Shaping a helical minibinder against a Nafulsella turpanensis response regulator

The starting design is a 78-residue minibinder that lays its first and third helices, and the loop at its end, against a response regulator from Nafulsella turpanensis. All structures and binding changes described here are computational predictions, not experimental observations.

Target: MPGKFNSILLVDDDRTTNHFNKLLLEDMALAEQIQLASHGQEALSLIKETVSRSPKEQPSPMTSLIFLDLYMPVMNGIEFLKALEQQYKEALQQGLCIVLLTSSSQPGDLELAKNFRIANVLKKPLTSEKVKLVVREVFKAREPGK

Starting design: MSEDVRDWIEQFRWAIRFFERRPGRDDAELDRLLRKASEEQKAVMSSNDDDDEELERRLREAYRELLENMLRFLGLLR

The predicted pose of the binder on its target:
């Protein structure tokens, strides 16, 4: 059986959708902790806490998943990705997974996002079927041999 | 019908069912809000016309209104 994520972080300035997506993910019982951020700087602060809590004895390297909207005030998604890569490159290499949530109407931002380590790109809305797909892909990549 | 429209329909229906199955759901205002949302979803779908972009927009707006009403009613938004 695939395990749970240690944390899932929802990054979107749409607080209504963020709160409901948290309820969706809680109903699916996929993570120990589900956190919300409304802009990139808040998201970075939460990631800092998550990384500093990586105890030596956790068996999986990084079982954290980020759902990221590119359009946010204060620090947009591209600025967030740049900062994450500069500050947490090792976490990205060890399994911090980023999934973009897009409205599909902004091809310039998706093109810029290709310069970053992105596990998947999903169209809004986030649905249980889309979450199951991502979960299967993330945990399949961790199973030896299959 | 586009895959995007189908995703919004699925999520709209999932959200209605999610709020319907809450324990202790005997509040008349909650029932009213859920019935309103179900009627709006049906009205959008029965318009049948036909521009998937407009249908998606109407579904997204109705969905957002459902979420706002429910989350405020439940005290999860201000």
């Amino acid at each position: 059986m695939p395990g749970k994520f240690n944390s899932i972080l929802l990054v979107d300035d749409d607080r209504t959708t963020n709160h409901f997506n948290k309820l969706l993910l809680e109903d699916m019982a996929l993570a120990e902790q589900i956190q919300l951020a409304s802009h990139g700087q808040e998201a970075l602060s939460l990631i800092k806490e998550t990384v500093s809590r990586s105890p030596k004895e956790q068996p999986s390297p990084m079982t954290s998943l980020i759902f990221l909207d590119l359009y946010m005030p204060v620090m947009n998604g591209i600025e967030f990705l740049k900062a994450l890569e500069q500050q947490y490159k090792e976490a990205l290499q060890q399994g911090l997974c980023i999934v973009l949530l897009t409205s599909s109407s902004q091809p310039g931002d998706l093109e810029l996002a290709k310069n970053f380590r992105i596990a998947n790109v999903l169209k809004k809305p986030l649905t249980s079927e889309k979450v199951k797909l991502v979960v299967r892909e993330v945990f399949k990549a961790r199973e030896p041999g299959k | 019908m586009s895959e995007d429209v189908r995703d919004w329909i699925e999520q709209f229906r999932w959200a209605i069912r999610f709020f319907e199955r809450r324990p202790g759901r005997d509040d008349a205002e909650l029932d009213r809000l859920l019935r309103k949302a179900s009627e709006e979803q049906k009205a959008v779908m029965s318009s049948n016309d036909d521009d998937d972009e407009e249908l998606e927009r109407r579904l997204r707006e109705a969905y957002r209104e459902l979420l706002e009403n429910m989350l405020r009613f439940l005290g999860l938004l201000r």

The binder's Trp14, Ala15, Phe18, Phe19, Tyr63 and Leu67 gather around the target's helical Phe20. Further along that target helix, Leu23 meets the binder's Phe18 and Leu76, while near its start Thr16 meets the binder's Leu67, Glu68, Leu71 and Leu77. The binder's Asp7, Trp8 and Gln11 cover Pro125 in a target loop. Salt bridges join binder Asp4, Asp7, Arg21 and Arg64 to target Lys123, Lys130, Asp27 and Asp14, respectively. Each round mutates the working design, the best so far, and is judged against it.

Round 1 makes A15R, and the design ranks far worse. Ala15, on the binder's first helix, sits against the target's Phe20; with arginine, no reliable pose emerges. A long, charged side chain probably cannot fit where a methyl group meets the ring.

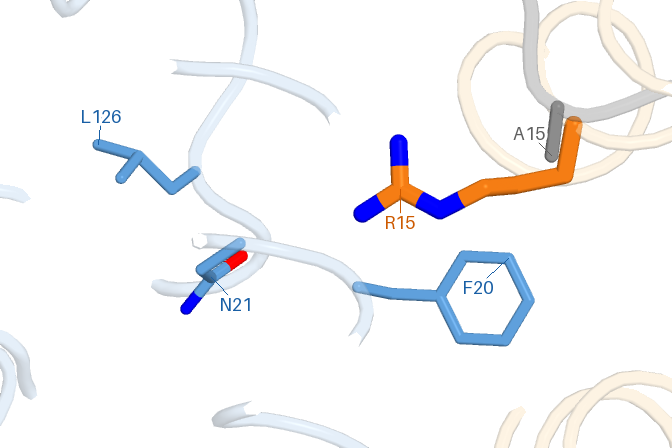
A15R beside the target's Phe20, Asn21 and Leu126, with the old side chain gray, the new one orange and target residues blue. Here and below, any dashes link polar atoms that lie close in one sampled model; the text follows the consensus of the predictions, so the two can differ.

Round 2 combines Q11A and L77M, leaving the ranking about the same. Ala11 keeps the target's Pro125 but gives up Thr127, and Met77 keeps the target's Thr16 but gives up His19. Those lost contacts seem dispensable here.

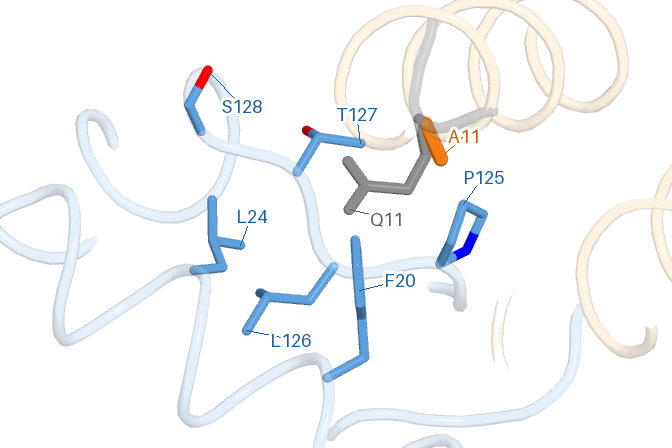
Q11A with the target's Phe20, Pro125, Leu126 and Thr127.

With F19Y in round 3, predicted affinity hardly moves. The binder's Tyr19 and Tyr63 come away from the target's Phe20, while its Gln11 reaches that ring and hydrogen-bonds to the backbone of target Leu126. The losses and gains may cancel.

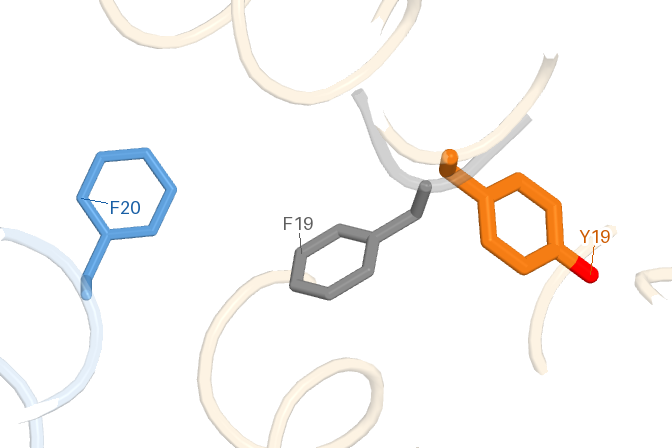
F19Y next to the target's Phe20.

In round 4, L55K and E68R decrease predicted affinity sharply. Both lie on the third helix. Position 55 has no lasting target contact before or after, and Arg68 only grazes the target's Thr16, where glutamate packed. Lysine could disturb the binder's core, or the charge reversal could be unwelcome, but these small contact changes do not settle it.

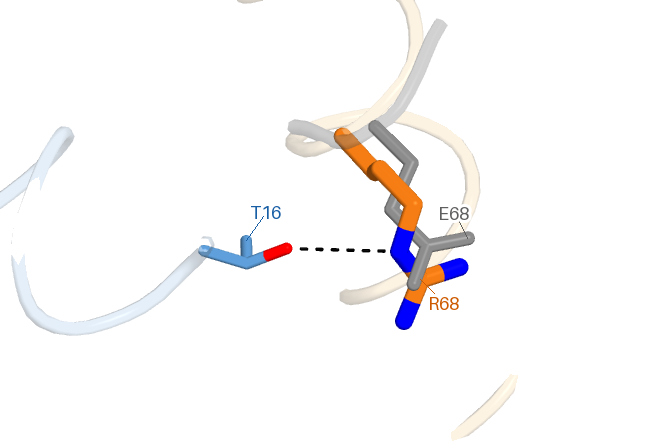
E68R near the target's Thr16.

Round 5 pairs D7F with L71N and ranks far worse. No dependable pose remains. Phenylalanine cannot replace Asp7's salt bridge to the target's Lys130, and asparagine puts a polar group where Leu71 packed on the target's Thr16. Either could be responsible.

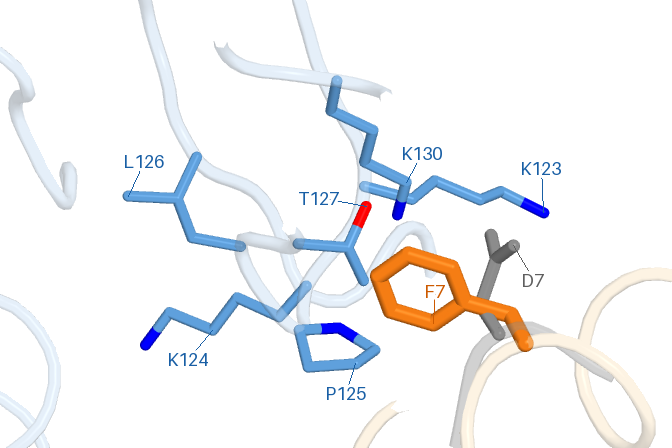
D7F laid onto the earlier design's pose, with the target's Lys123, Pro125, Thr127 and Lys130.

Predicted affinity decreases with E68K and L77A in round 6. Lys68 still rests on the target's Thr16, but Ala77 loses leucine's hold on both Thr16 and His19 of the target. Shortening this loop residue plausibly costs packing, although a positive charge at 68 is again a suspect.

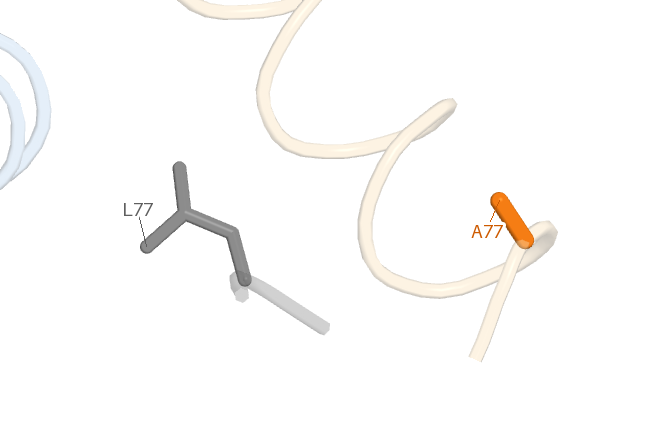
L77A, with the old binder laid onto the new pose and no target residue close enough to draw.

L71P, in round 7, ranks far worse. Leu71's packing on the target's Thr16 gives way to an uncertain pose. Proline lacks leucine's reach and a backbone amide hydrogen, so it probably distorts the third helix as well as removing a contact.

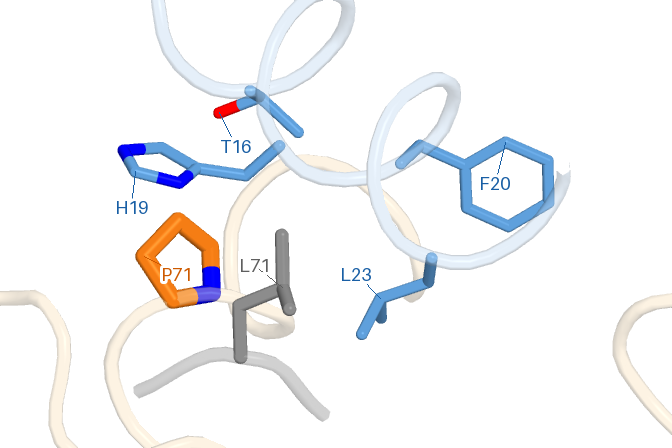
L71P with the target's Thr16, His19, Phe20 and Leu23.

Round 8 tries L67F, and the ranking is essentially unchanged. Like leucine, Phe67 touches the target's Thr16 and Phe20. The binder's Ala15 and Phe19 lose that ring as Gln11 gains it, suggesting that extra bulk merely rearranges the packing.

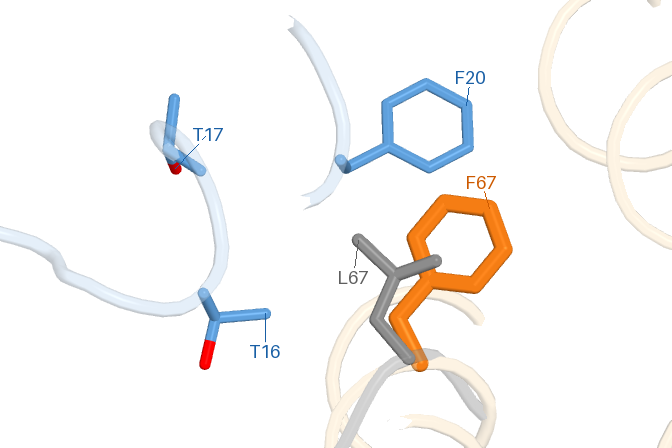
L67F with the target's Thr16, Thr17 and Phe20.

Round 9 makes L76I, and predicted affinity increases. In the terminal loop, leucine touched only the target's Leu23, whereas isoleucine also reaches His19. Branching nearer the backbone seems to fit these neighbouring helical turns better. L76I enters the working design.

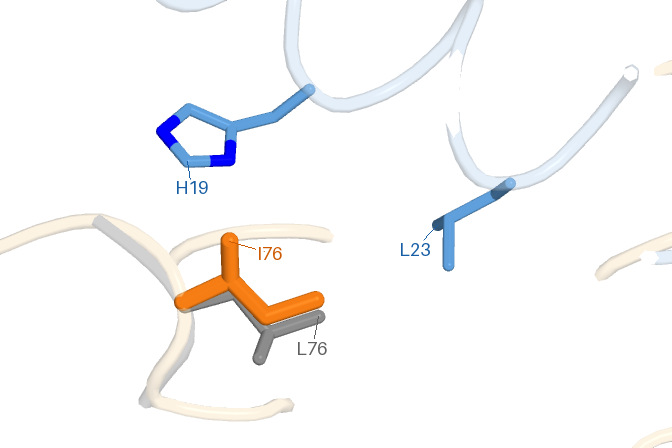
L76I beside the target's His19 and Leu23.

When L67F returns with L77V in round 10, the design ranks worse. Phe67 keeps only the target's Phe20, and Val77 trades the target's Thr16 and His19 for Arg15. The binder's Ile76 also loses target Leu23. Since L67F was neutral earlier, the shorter residue at 77 is the likelier cause, though the background now differs.

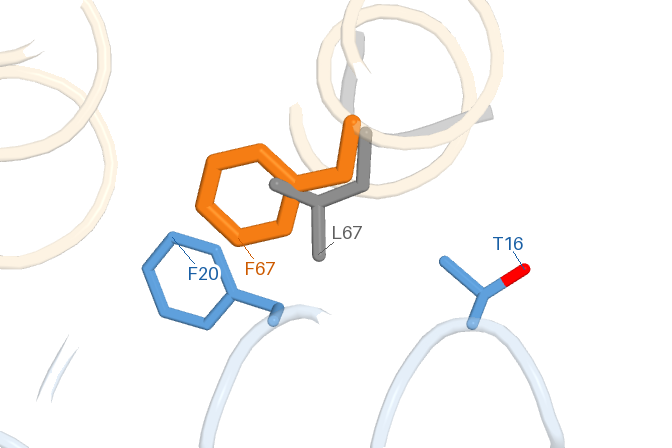
L67F with the target's Thr16 and Phe20.

Round 11 brings D7E, W8P and A15Y, and predicted affinity decreases steeply. The pose becomes unreliable. Glutamate preserves the charge that paired with the target's Lys130, but proline removes Trp8's packing on target Lys124 and Pro125 and may bend the first helix. Tyrosine may also crowd the target's Phe20, so the blame cannot be assigned.

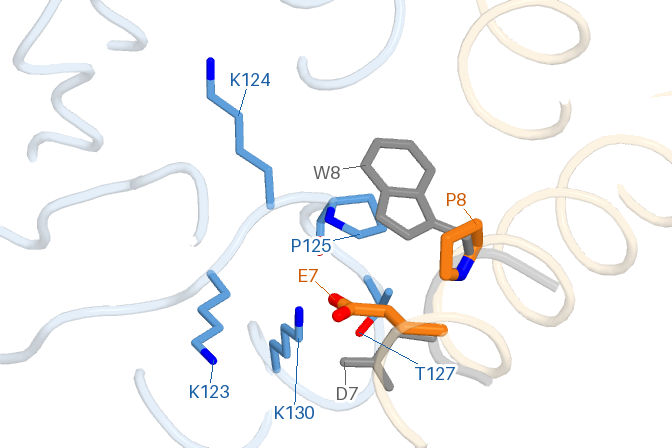
D7E and W8P laid onto the earlier design's pose, with the target's Lys124, Pro125 and Lys130.

With R64M and E68D in round 12, the design ranks better. Met64 exchanges arginine's salt bridge to the target's Asp14 for packing on Thr16, which the shorter Asp68 now only brushes. The binder's Gln11 gains a hydrogen bond to the backbone of target Leu126. Nonpolar contact with the threonine may be worth more than the salt bridge, but neither mutation is tested alone. Both are kept.

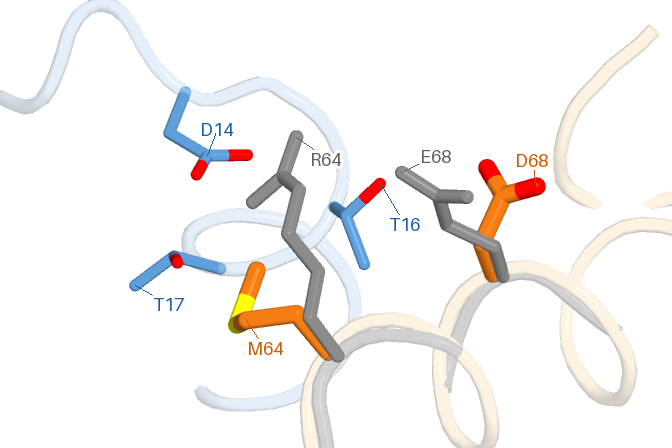
R64M and E68D with the target's Asp14, Thr16 and Thr17.

A15P and L67M rank far worse in round 13. Pro15 no longer holds the target's Phe20, nor do the binder's Phe18 and Phe19, while Met67 keeps that ring but loses target Thr16. A proline kink in the first helix would fit these losses, though methionine may contribute.

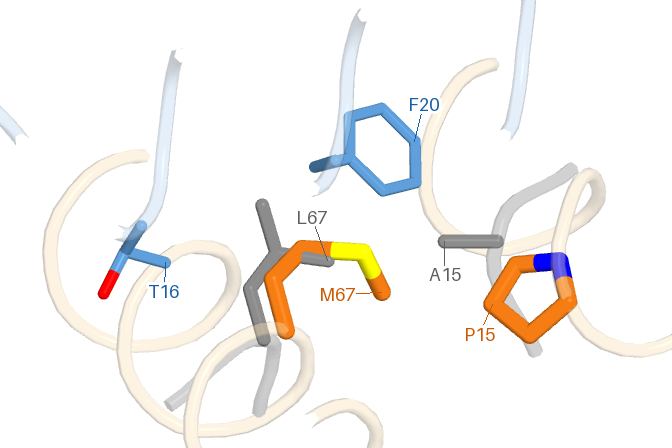
L67M and A15P with the target's Thr16 and Phe20.

Round 14 combines Q11A, W14F and L71F, and predicted affinity decreases. Ala11 retains the target's Pro125 but loses Thr127 and the Leu126 hydrogen bond. Phe14 keeps tryptophan's contacts with target Phe20 and Leu24. Phe71 spreads from the target's Thr16 to His19, Phe20 and Leu23, so wider contact does not guarantee improvement; the ring may crowd this surface.

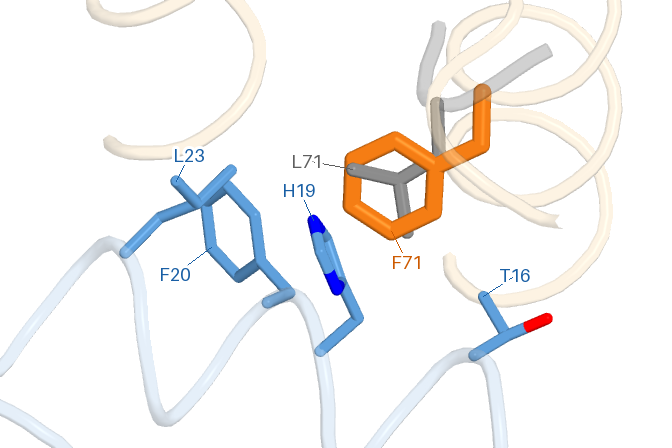
L71F with the target's Thr16, His19, Phe20 and Leu23.

D7E alone, in round 15, ranks about level. Glutamate maintains the salt bridge to the target's Lys130, so either acid seems to serve. This also points toward W8P or A15Y as the trouble in round 11.

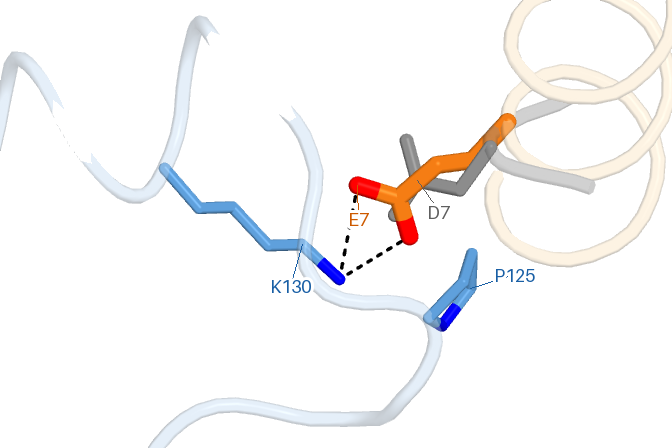
D7E with the target's Pro125 and Lys130.

In round 16, W14F leaves predicted affinity much as it was. The smaller ring still covers the target's Phe20 and Leu24, apparently well enough. With Q11A also tolerated in round 2, suspicion for round 14 falls mainly on L71F, without proving it.

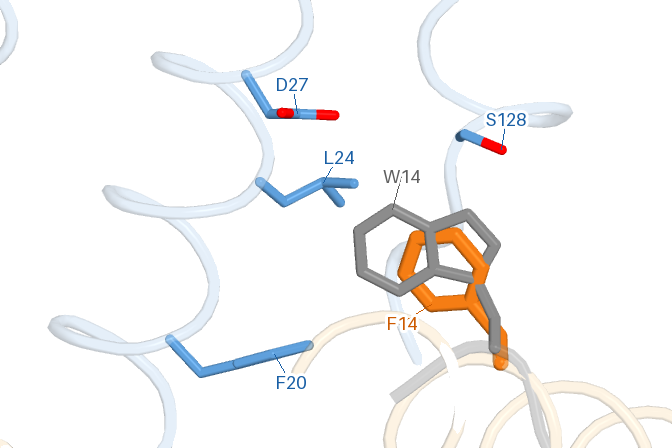
W14F with the target's Phe20, Leu24, Asp27 and Ser128.

Round 17 introduces D7L and M64I, which rank worse. Leu7 abandons the salt bridge to the target's Lys130. Ile64 only skims the target's Asp14, Thr16 and Thr17, where methionine packed on Thr16. Losing either the charge pair or methionine's reach could explain the result.

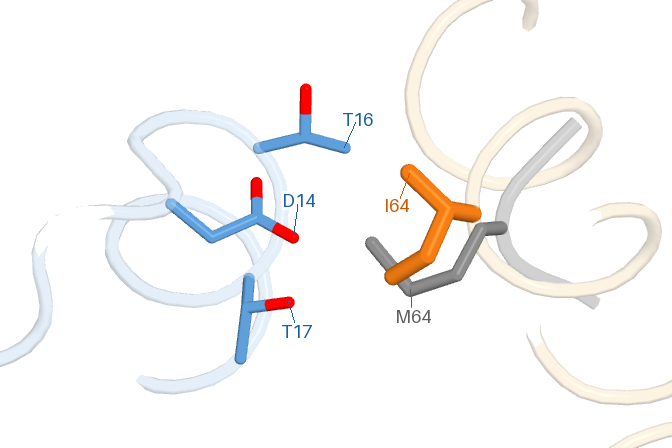
M64I with the target's Asp14, Thr16 and Thr17.

Predicted affinity increases with W8Y, Q11A and F73H in round 18. Tyr8 and Ala11 both stay on the target's Pro125, while giving up its Lys124, Thr127 and the Leu126 hydrogen bond. Position 73, on the third helix, makes no stable target contact with either side chain. The binder's Trp14 gains target Asp27 and its Leu71 gains Phe20, which Phe18 loses. Smaller side chains may let the helices settle differently, but the contacts offer no clear explanation. All three mutations are kept.

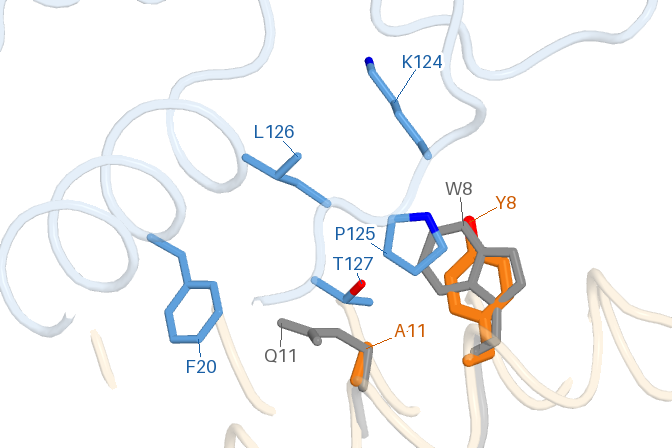
Q11A and W8Y with the target's Phe20, Lys124, Pro125, Leu126 and Thr127.

The best design overall carries W8Y, Q11A, R64M, E68D, F73H and L76I. It ranks far better than the start, and its interface is confidently predicted, with the binder's Asp68 now hydrogen-bonded to the target's Thr16.

Final design: MSEDVRDYIEAFRWAIRFFERRPGRDDAELDRLLRKASEEQKAVMSSNDDDDEELERRLREAYMELLDNMLRHLGILR

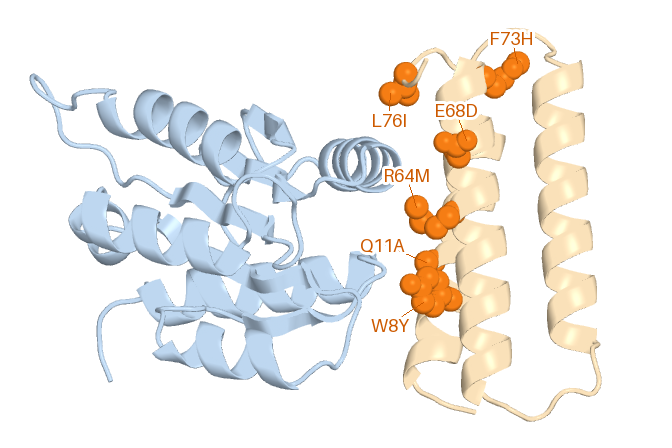
The final complex, with the target pale blue, the binder pale orange and side chains that differ from the start as orange spheres.

The predictions favor a close, nonpolar fit along the target helix from Thr16 to Leu24. Around its Phe20, that means alanine at binder position 15, an aromatic at 14, leucine or phenylalanine at 67, and leucine at 71. In the binder's loop, isoleucine at 76 spans target His19 and Leu23, while 77 seems to need the length of leucine or methionine. Methionine at 64 and aspartate at 68 are favored as a pair against the target's Thr16.

At the target's Pro125, tyrosine at binder position 8 and alanine at 11 suffice, with an acid at 7 facing target Lys130. The binder's Asp4 and Arg21 keep their salt bridges in the final model but are never varied. The predictions argue against proline in the contacting helices and bulk at 15. More tentatively, because these changes come only in combinations, they disfavor a positive charge at 68, a polar or aromatic residue at 71, a short side chain at 77 and loss of the acid at 7.